# A nanobody against ribosome-binding factor A

A leucine sits on a helix of ribosome-binding factor A from Spirochaetota, about one turn past a glycine and a methionine. That helix, a neighbouring strand and the loops nearby make up the site considered here.

The target sequence is: MAENIRLRRVESSIQNEIGMMILRQMIKDPRVTETMTVTRVEVSKDIAYAKVYISSLAGEHSLEEGVQALNHAAGFIQARVARQIKTKNTPKLRFFEDHSIELGVEMTRKLEELDR

The starting binder, a 115-residue nanobody, is: EVQLVESGGGLVQAGESLRLSCAASGSILFALLVGWYRQPPGKQREGVAAILLQRIIIYAESVKGRFAISKANAKNTVYLQMNSLRPEDTAVYYCKVIYRGKEYWGQGTQVTVSS

This is the structural model for those sequences.
């Protein structure tokens, strides 16, 4: 119970920090656009590593290329996260594609076209 | 096609509160991003708070615990409650929406916090 709450707090902090880094264009790689977002973070029990799931809010860039860029910048991102969350251990980051949002966007678009 | 109009800015003293509103001309129920950005004097526009995927709320570290973003879907309105305001919060505040793959911005509302 307490361990799950702690892990969820760490996950939320990482999601918030990386999400804001993307919104502020702090990652200097053109493959990372401000329309990408963190959908989920999974932190290991020992807080040694984290899986960070990324979706695209708009379709102007390949999600695959964006995720590759984020993984290339993982050390820079980890250092920024470590400064902000001030935990004893900062997890190593790996970034993964999450395609579920693309399906939801298309369904929403179709529903709105039927309504007008 | 979404038009955004911010309101609620003004001149206040440090420690006071303001509530910003962003009225949208169309439905924001399915917007994948609704957010607030600010441009301090002589600086670049920076993200302040956002609601992503209608459920994930994020804040800049400098406003965490003092600001709260919310939305009222029935009113097509996004809010930013700003408490414990500091002179460093002085900026033009803009709302942004990403809807159906397009970005929409408001015209901005000035917030000035005097010491």
């Amino acid at each position: 119970m307490a361990e799950n709450i702690r892990l969820r707090r760490v996950e939320s902090s990482i999601q918030n920090e990386i999400g804001m880094m993307i919104l502020r264009q702090m990652i200097k790689d053109p493959r990372v656009t401000e329309t990408m977002t963190v959908t989920r973070v999974e932190v290991s029990k020992d807080i040694a590593y984290a899986k960070v799931y990324i979706s695209s809010l708009a379709g102007e860039h390949s999600l695959e290329e964006g995720v590759q860029a984020l993984n290339h910048a993982a050390g820079f991102i980890q250092a920024r996260v470590a400064r902000q969350i001030k935990t004893k251990n900062t997890p190593k980051l790996r970034f993964f594609e999450d395609h579920s949002i693309e399906l939801g966007v298309e369904m929403t678009r179709k529903l709105e076209e039927l309504d007008r | 096609e979404v038009q955004l109009v911010e309101s609620g800015g003004g001149l206040v003293q440090a420690g006071e509160s303001l509530r910003l509103s962003c009225a949208a001309s169309g439905s924001i129920l399915f917007a994948l991003l609704v957010g607030w950005y600010r441009q301090p004097p002589g600086k670049q526009r920076e993200g302040v708070a956002a609601i992503l995927l209608q459920r994930i709320i994020i804040y800049a570290e400098s406003v965490k615990g003092r600001f709260a973003i919310s939305k009222a879907n029935a009113k097509n309105t996004v809010y930013l409650q700003m408490n414990s305001l500091r002179p460093e919060d002085t900026a033009v505040y803009y709302c942004k929406v990403i809807y159906r793959g397009k970005e929409y911005w408001g015209q901005g509302t000035q917030v000035t916090v005097s010491s």

Residues are numbered sequentially along each chain, not by an antibody scheme. Every structure and outcome here comes from computation, not measurement. Each step makes one or more replacements in the best design so far, called the reference, and is compared with it.

## The binder's CDR3 and CDR2 loops

The first step is R100→W in CDR3, exchanging a flexible positive side chain for a large aromatic one. The starting design has no reliable placement on the target, so R100 has no known partners. Predicted binding is reduced. The variant cannot be placed reliably either, leaving no contacts to explain the loss.

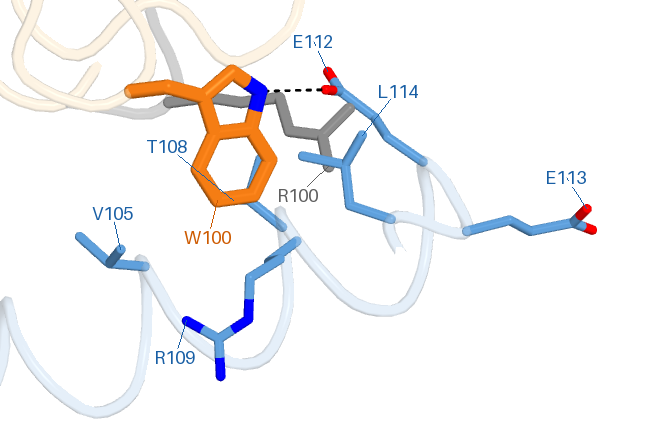
R100→W near target T108, R109 and E112, with the old side chain in gray, the new one in orange and target residues in blue. Here and below, any dashes link polar atoms that lie close in one sampled model; a bond that most other predictions lack is treated as absent in the text.

L53→G removes a side chain from CDR2, again at a position whose partners are uncertain. This variant is expected to be a weaker binder. Its position on the target remains unresolved, though glycine may cost both nonpolar surface and loop stiffness.

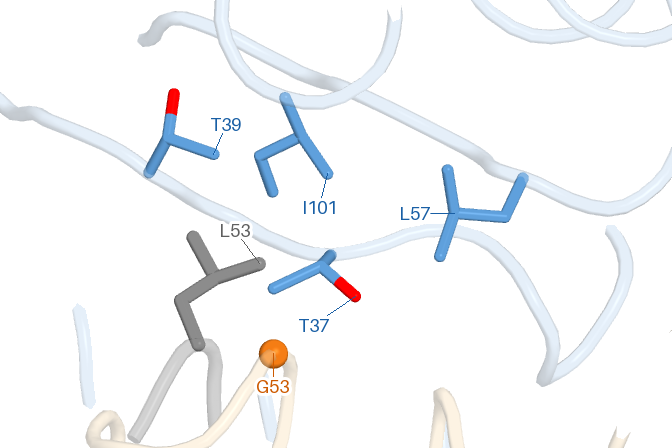
L53→G with target T37, T39, L57 and I101.

R100→K keeps the positive charge in CDR3 but swaps arginine's broad guanidinium group, with its undetermined contacts, for a compact amine. Predicted binding is improved, and this design becomes the reference. The complex now has a defined arrangement, yet K100 makes no consistent contact with the target. The benefit may be indirect, perhaps through the shape of the loop.

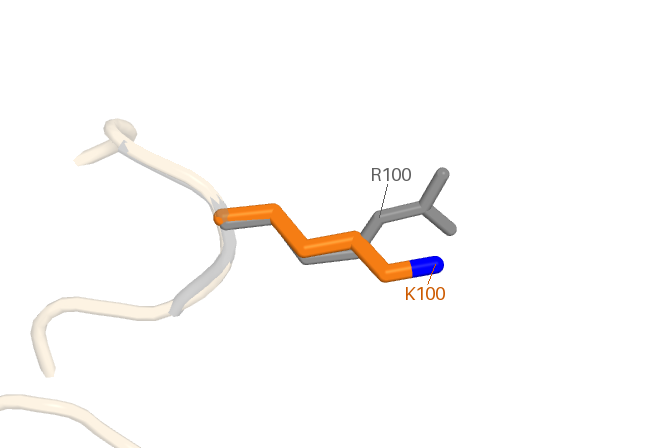
R100→K with the old binder laid onto the new pose and no target residue close enough to be drawn.

## CDR2 along the helix and strand

I58→V shortens a CDR2 side chain that lies against N16, G19, M20 and L23 of the target helix. The modelled interaction gets weaker, and the complex loses its clear arrangement. Glycine leaves a shallow spot on a helix, and isoleucine's extra carbon may help cover the surface around target G19 in this design.

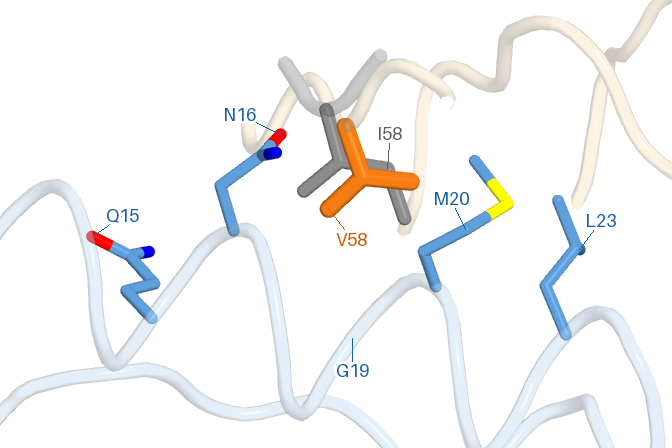
I58→V with target Q15, N16, G19, M20 and L23.

L53→D puts a carboxylate where the binder's leucine nestles among target T37, L57 and I101. The replacement is predicted to be very harmful. No dependable model of the complex results. These neighbours are largely nonpolar, so an aspartate would probably give up water without finding an opposite charge in return.

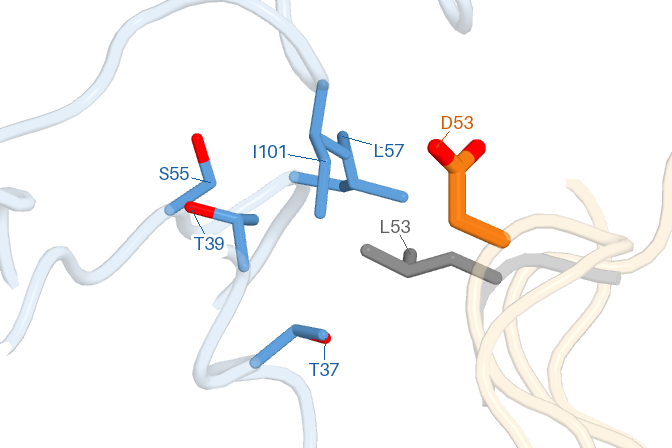
L53→D with target T37, T39, S55, L57 and I101.

I56→H/Y59→P alters two CDR2 positions. The binder's I56 rests on target T39, while the backbone of its Y59 hydrogen-bonds to target N16. Predicted binding is much weaker, and the docking becomes uncertain. Proline lacks an amide hydrogen and restricts the backbone, so it could disrupt that bond, but the histidine may also contribute.

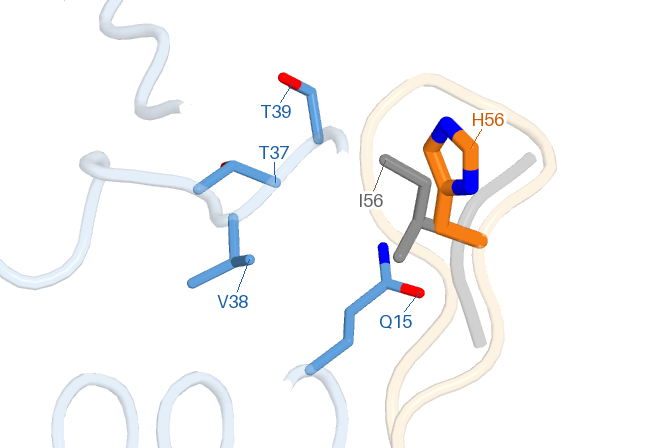
I56→H with target Q15, T37, V38 and T39, the variant laid onto the earlier design's pose.

I56→Y/I58→V enlarges the side chain on target T39 and trims the one against target N16, G19, M20 and L23. The pair is predicted to be helpful, and both replacements join K100 in the reference. Y56 spreads over target T37 and T39, while V58 keeps to G19 and M20. Since valine alone is unfavourable on the same background, the tyrosine likely supplies the gain, with its flat ring covering more of the strand.

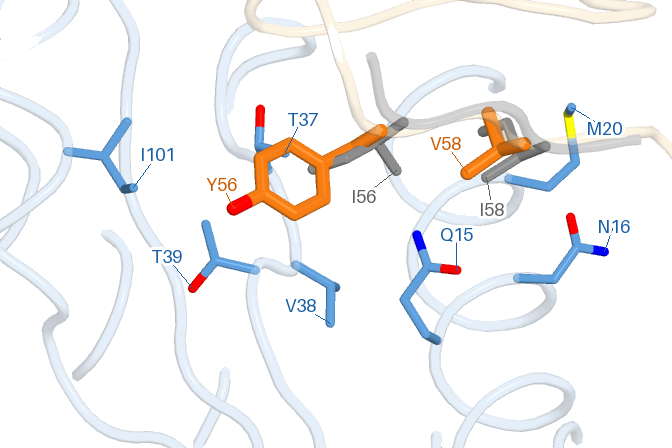
I56→Y/I58→V with target Q15, N16, M20, T37, V38 and T39.

## Around the target's loops

L32→M/A50→Y changes a CDR1 leucine that touches target L57 and a CDR2 alanine that touches target L23. The variant is expected to be a far weaker binder. It has no trustworthy placement. A tyrosine may not fit where a methyl group already reaches the helix, although this step cannot separate its effect from the methionine's.

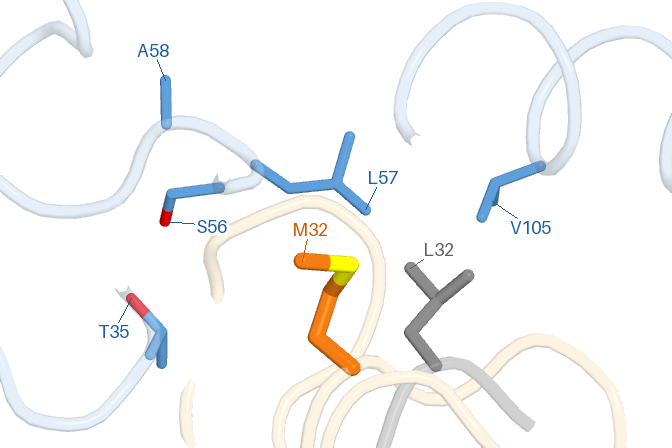
L32→M with target T35, S56, L57, A58 and V105.

L32→N replaces that same CDR1 leucine, next to target L57, with a polar amide. Predicted binding is greatly improved, and N32 is carried into the reference. The asparagine lies against target T35 instead, and the binder's F30 loses its contact with target T108. A smaller, polar residue may let CDR1 settle more comfortably beside the target's loops.

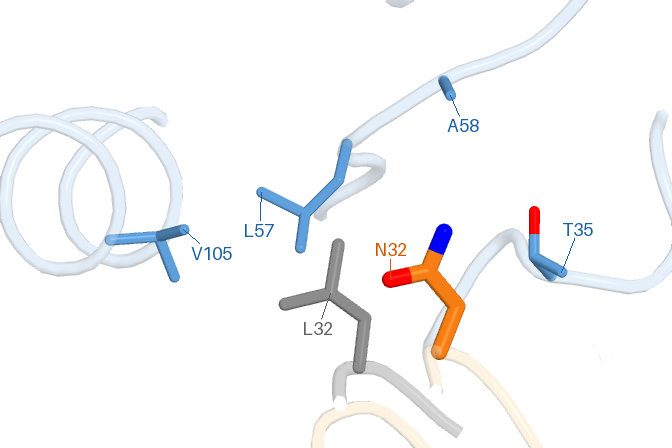
L32→N with target T35, L57, A58 and V105.

K96→D reverses the charge of a CDR3 lysine that forms a salt bridge with target E34. The modelled interaction gets much weaker, and no reliable arrangement remains. The likely cause is attraction turning into repulsion, made worse because the binder's E103 already holds a negative charge close to that glutamate.

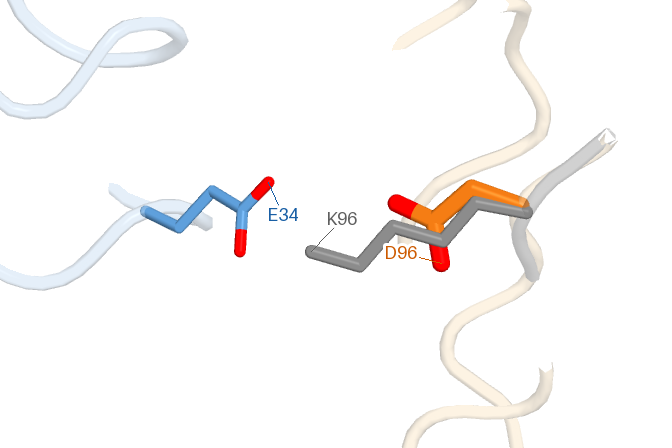
K96→D with target E34, the variant laid onto the earlier design's pose.

## CDR2 beside target T37 and L23

L52→V puts a shorter, beta-branched residue in place of a CDR2 leucine resting on target T37. Predicted binding is reduced. V52 touches target T35 as well as T37, and the binder's L53 picks up target S56. Elsewhere, binder E46 and A60 no longer press against target R24 and M20, respectively. The nanobody seems to shift, gaining near the loops at the expense of the helix.

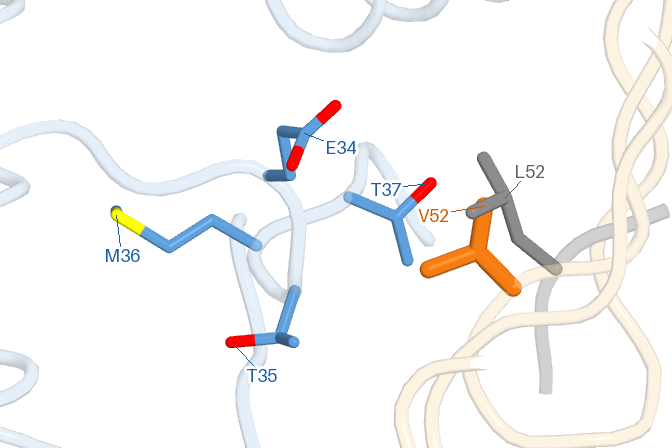
L52→V with target E34, T35, M36 and T37.

L52→F/Y56→K changes the binder's leucine on target T37 and its tyrosine across target T37 and T39. Together they are predicted to be strongly harmful, and the model no longer places the binder with confidence. Phenylalanine could crowd the strand, and lysine offers no flat face to lay on it. Either or both may be responsible.

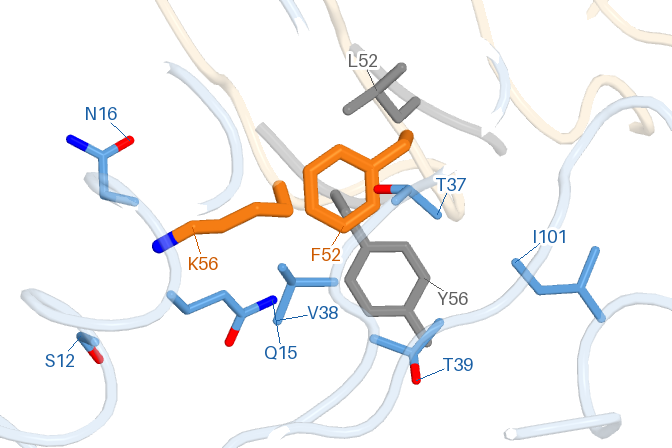
L52→F/Y56→K with target Q15, N16, T37, V38, T39 and I101.

A50→L enlarges the binder's alanine against target L23, with no other change. Predicted binding is far weaker. The complex is again poorly defined. Two leucines are chemically compatible, so size is the more plausible problem, which also fits the earlier variant carrying tyrosine here. A hydrophobic contact cannot necessarily be improved by adding more carbon.

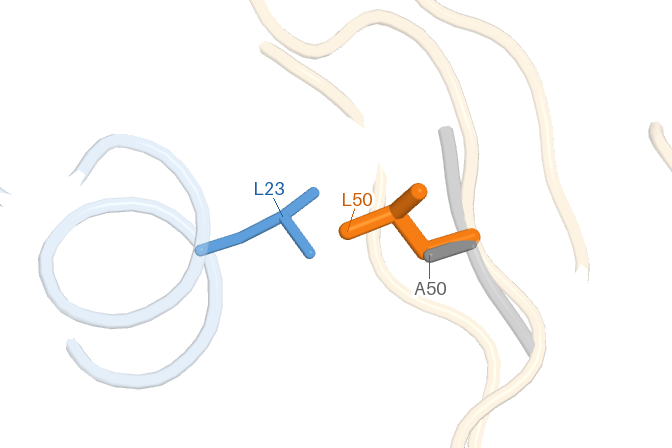
A50→L with target L23, the variant laid onto the earlier design's pose.

## CDR1 and CDR2 between the loops and strand

N32→S puts a small hydroxyl side chain in place of the CDR1 amide that touches target T35. Predicted binding is essentially unchanged, and the reference keeps asparagine. S32 touches target L57 instead. That suggests the T35 contact is dispensable at this position, and that being small and polar matters more than having a particular partner.

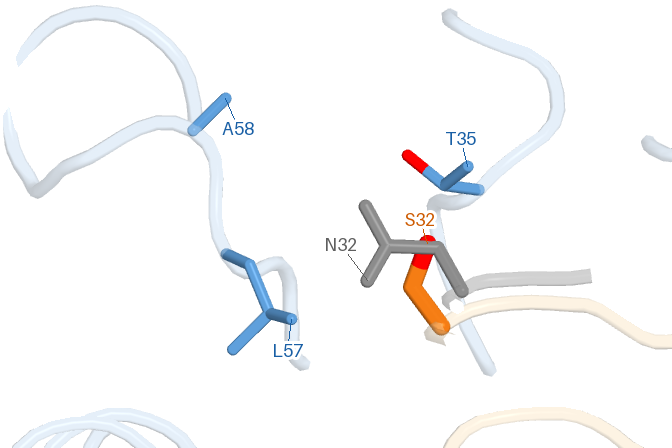
N32→S with target T35, L57 and A58.

N32→I makes the binder's residue beside target T35 branched and hydrophobic. The result is expected to be a weaker binder. I32 reaches both target T35 and L57, and binder F30 regains target T108, but binder L33 loses target L23 and binder A60 loses target M20. The F30 contact is also present with leucine at position 32, so bulky nonpolar residues here may tip the nanobody into a less favourable orientation.

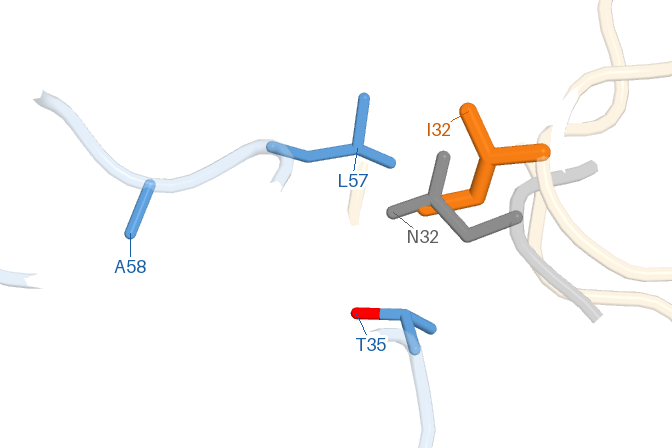
N32→I with target T35, L57 and A58.

Y56→I restores the starting residue where the binder's tyrosine covers target T37 and T39. The modelled interaction gets considerably weaker. I56 only grazes target Q15, T37 and V38. This single replacement isolates the tyrosine's contribution, and supports the idea that its broad ring spans a stretch of strand that isoleucine covers poorly.

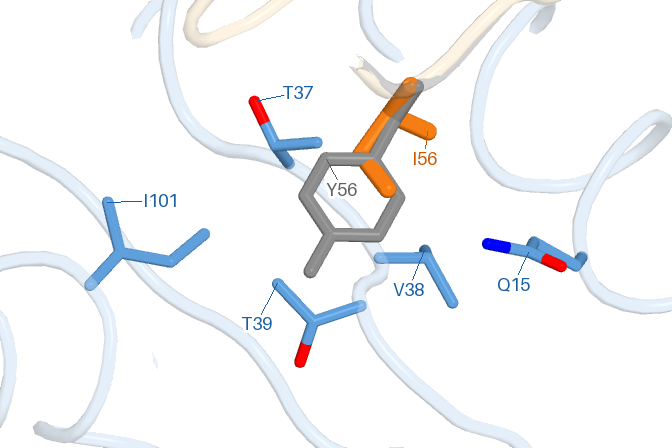
Y56→I with target Q15, T37, V38, T39 and I101.

L53→R brings a long, positive side chain to the binder position among target T37, L57 and I101. Predicted binding is sharply reduced. R53 keeps all those neighbours and adds target S56, so lost contacts do not explain the result. More likely, this mostly nonpolar niche accommodates either charge badly, as aspartate also suggests, while glycine leaves it unfilled.

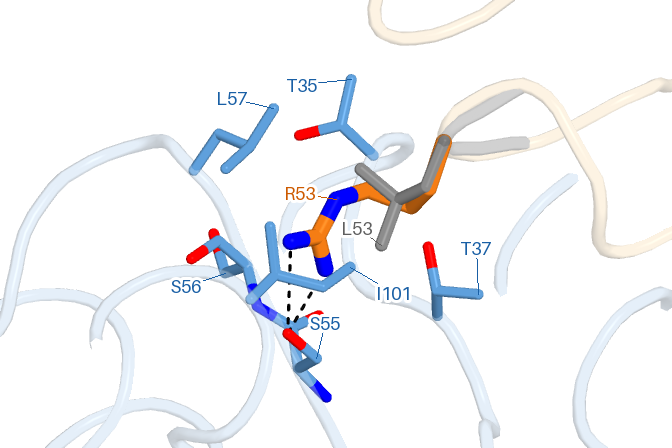
L53→R with target T35, T37, S55, S56, L57 and I101.

## What the site asks of a binder

The best design overall carries L32→N/I56→Y/I58→V/R100→K. It is expected to be a far stronger binder than the starting nanobody, and its interface is modelled with confidence.

Its sequence is: EVQLVESGGGLVQAGESLRLSCAASGSILFANLVGWYRQPPGKQREGVAAILLQRYIVYAESVKGRFAISKANAKNTVYLQMNSLRPEDTAVYYCKVIYKGKEYWGQGTQVTVSS

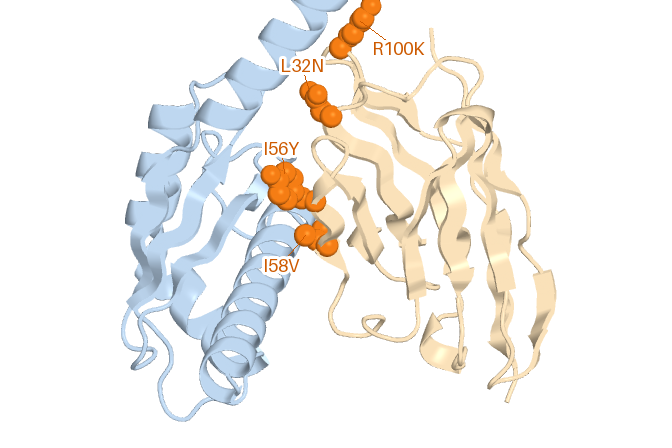
The whole final complex, with the target in pale blue, the binder in pale orange and the side chains that differ from the start as orange spheres.

Along the target helix, the predictions favour a close, nonpolar fit. Target L23 meets binder L33, Y37 and A50, and position 50 does best kept small. Binder V58 and A60 cover the patch formed by target G19 and M20, though valine is supported only alongside Y56. Polar contacts flank this area: the binder's Y59 backbone bonds to target N16, and target R24 forms a salt bridge with binder E46 and a hydrogen bond with the G47 backbone. The framework contacts are features of the model that no replacement tests directly.

On the strand, the predictions favour tyrosine at binder position 56 across target T37 and T39, leucine at 52 against T37, and leucine at 53 among T37, L57 and I101. At the loops, target E34 calls for the positive charge of binder K96 and also hydrogen-bonds to binder Y37. Position 32 does best with a small polar residue, asparagine or serine. Lysine is preferred at 100, for reasons the contacts do not reveal.

The predictions argue against bulk at binder position 50, a shorter residue at 52, glycine or charge at 53, an acid at 96 and large hydrophobic side chains at 32. Extra local contacts are no guarantee of stronger predicted binding, especially when they come with a looser hold on the target helix.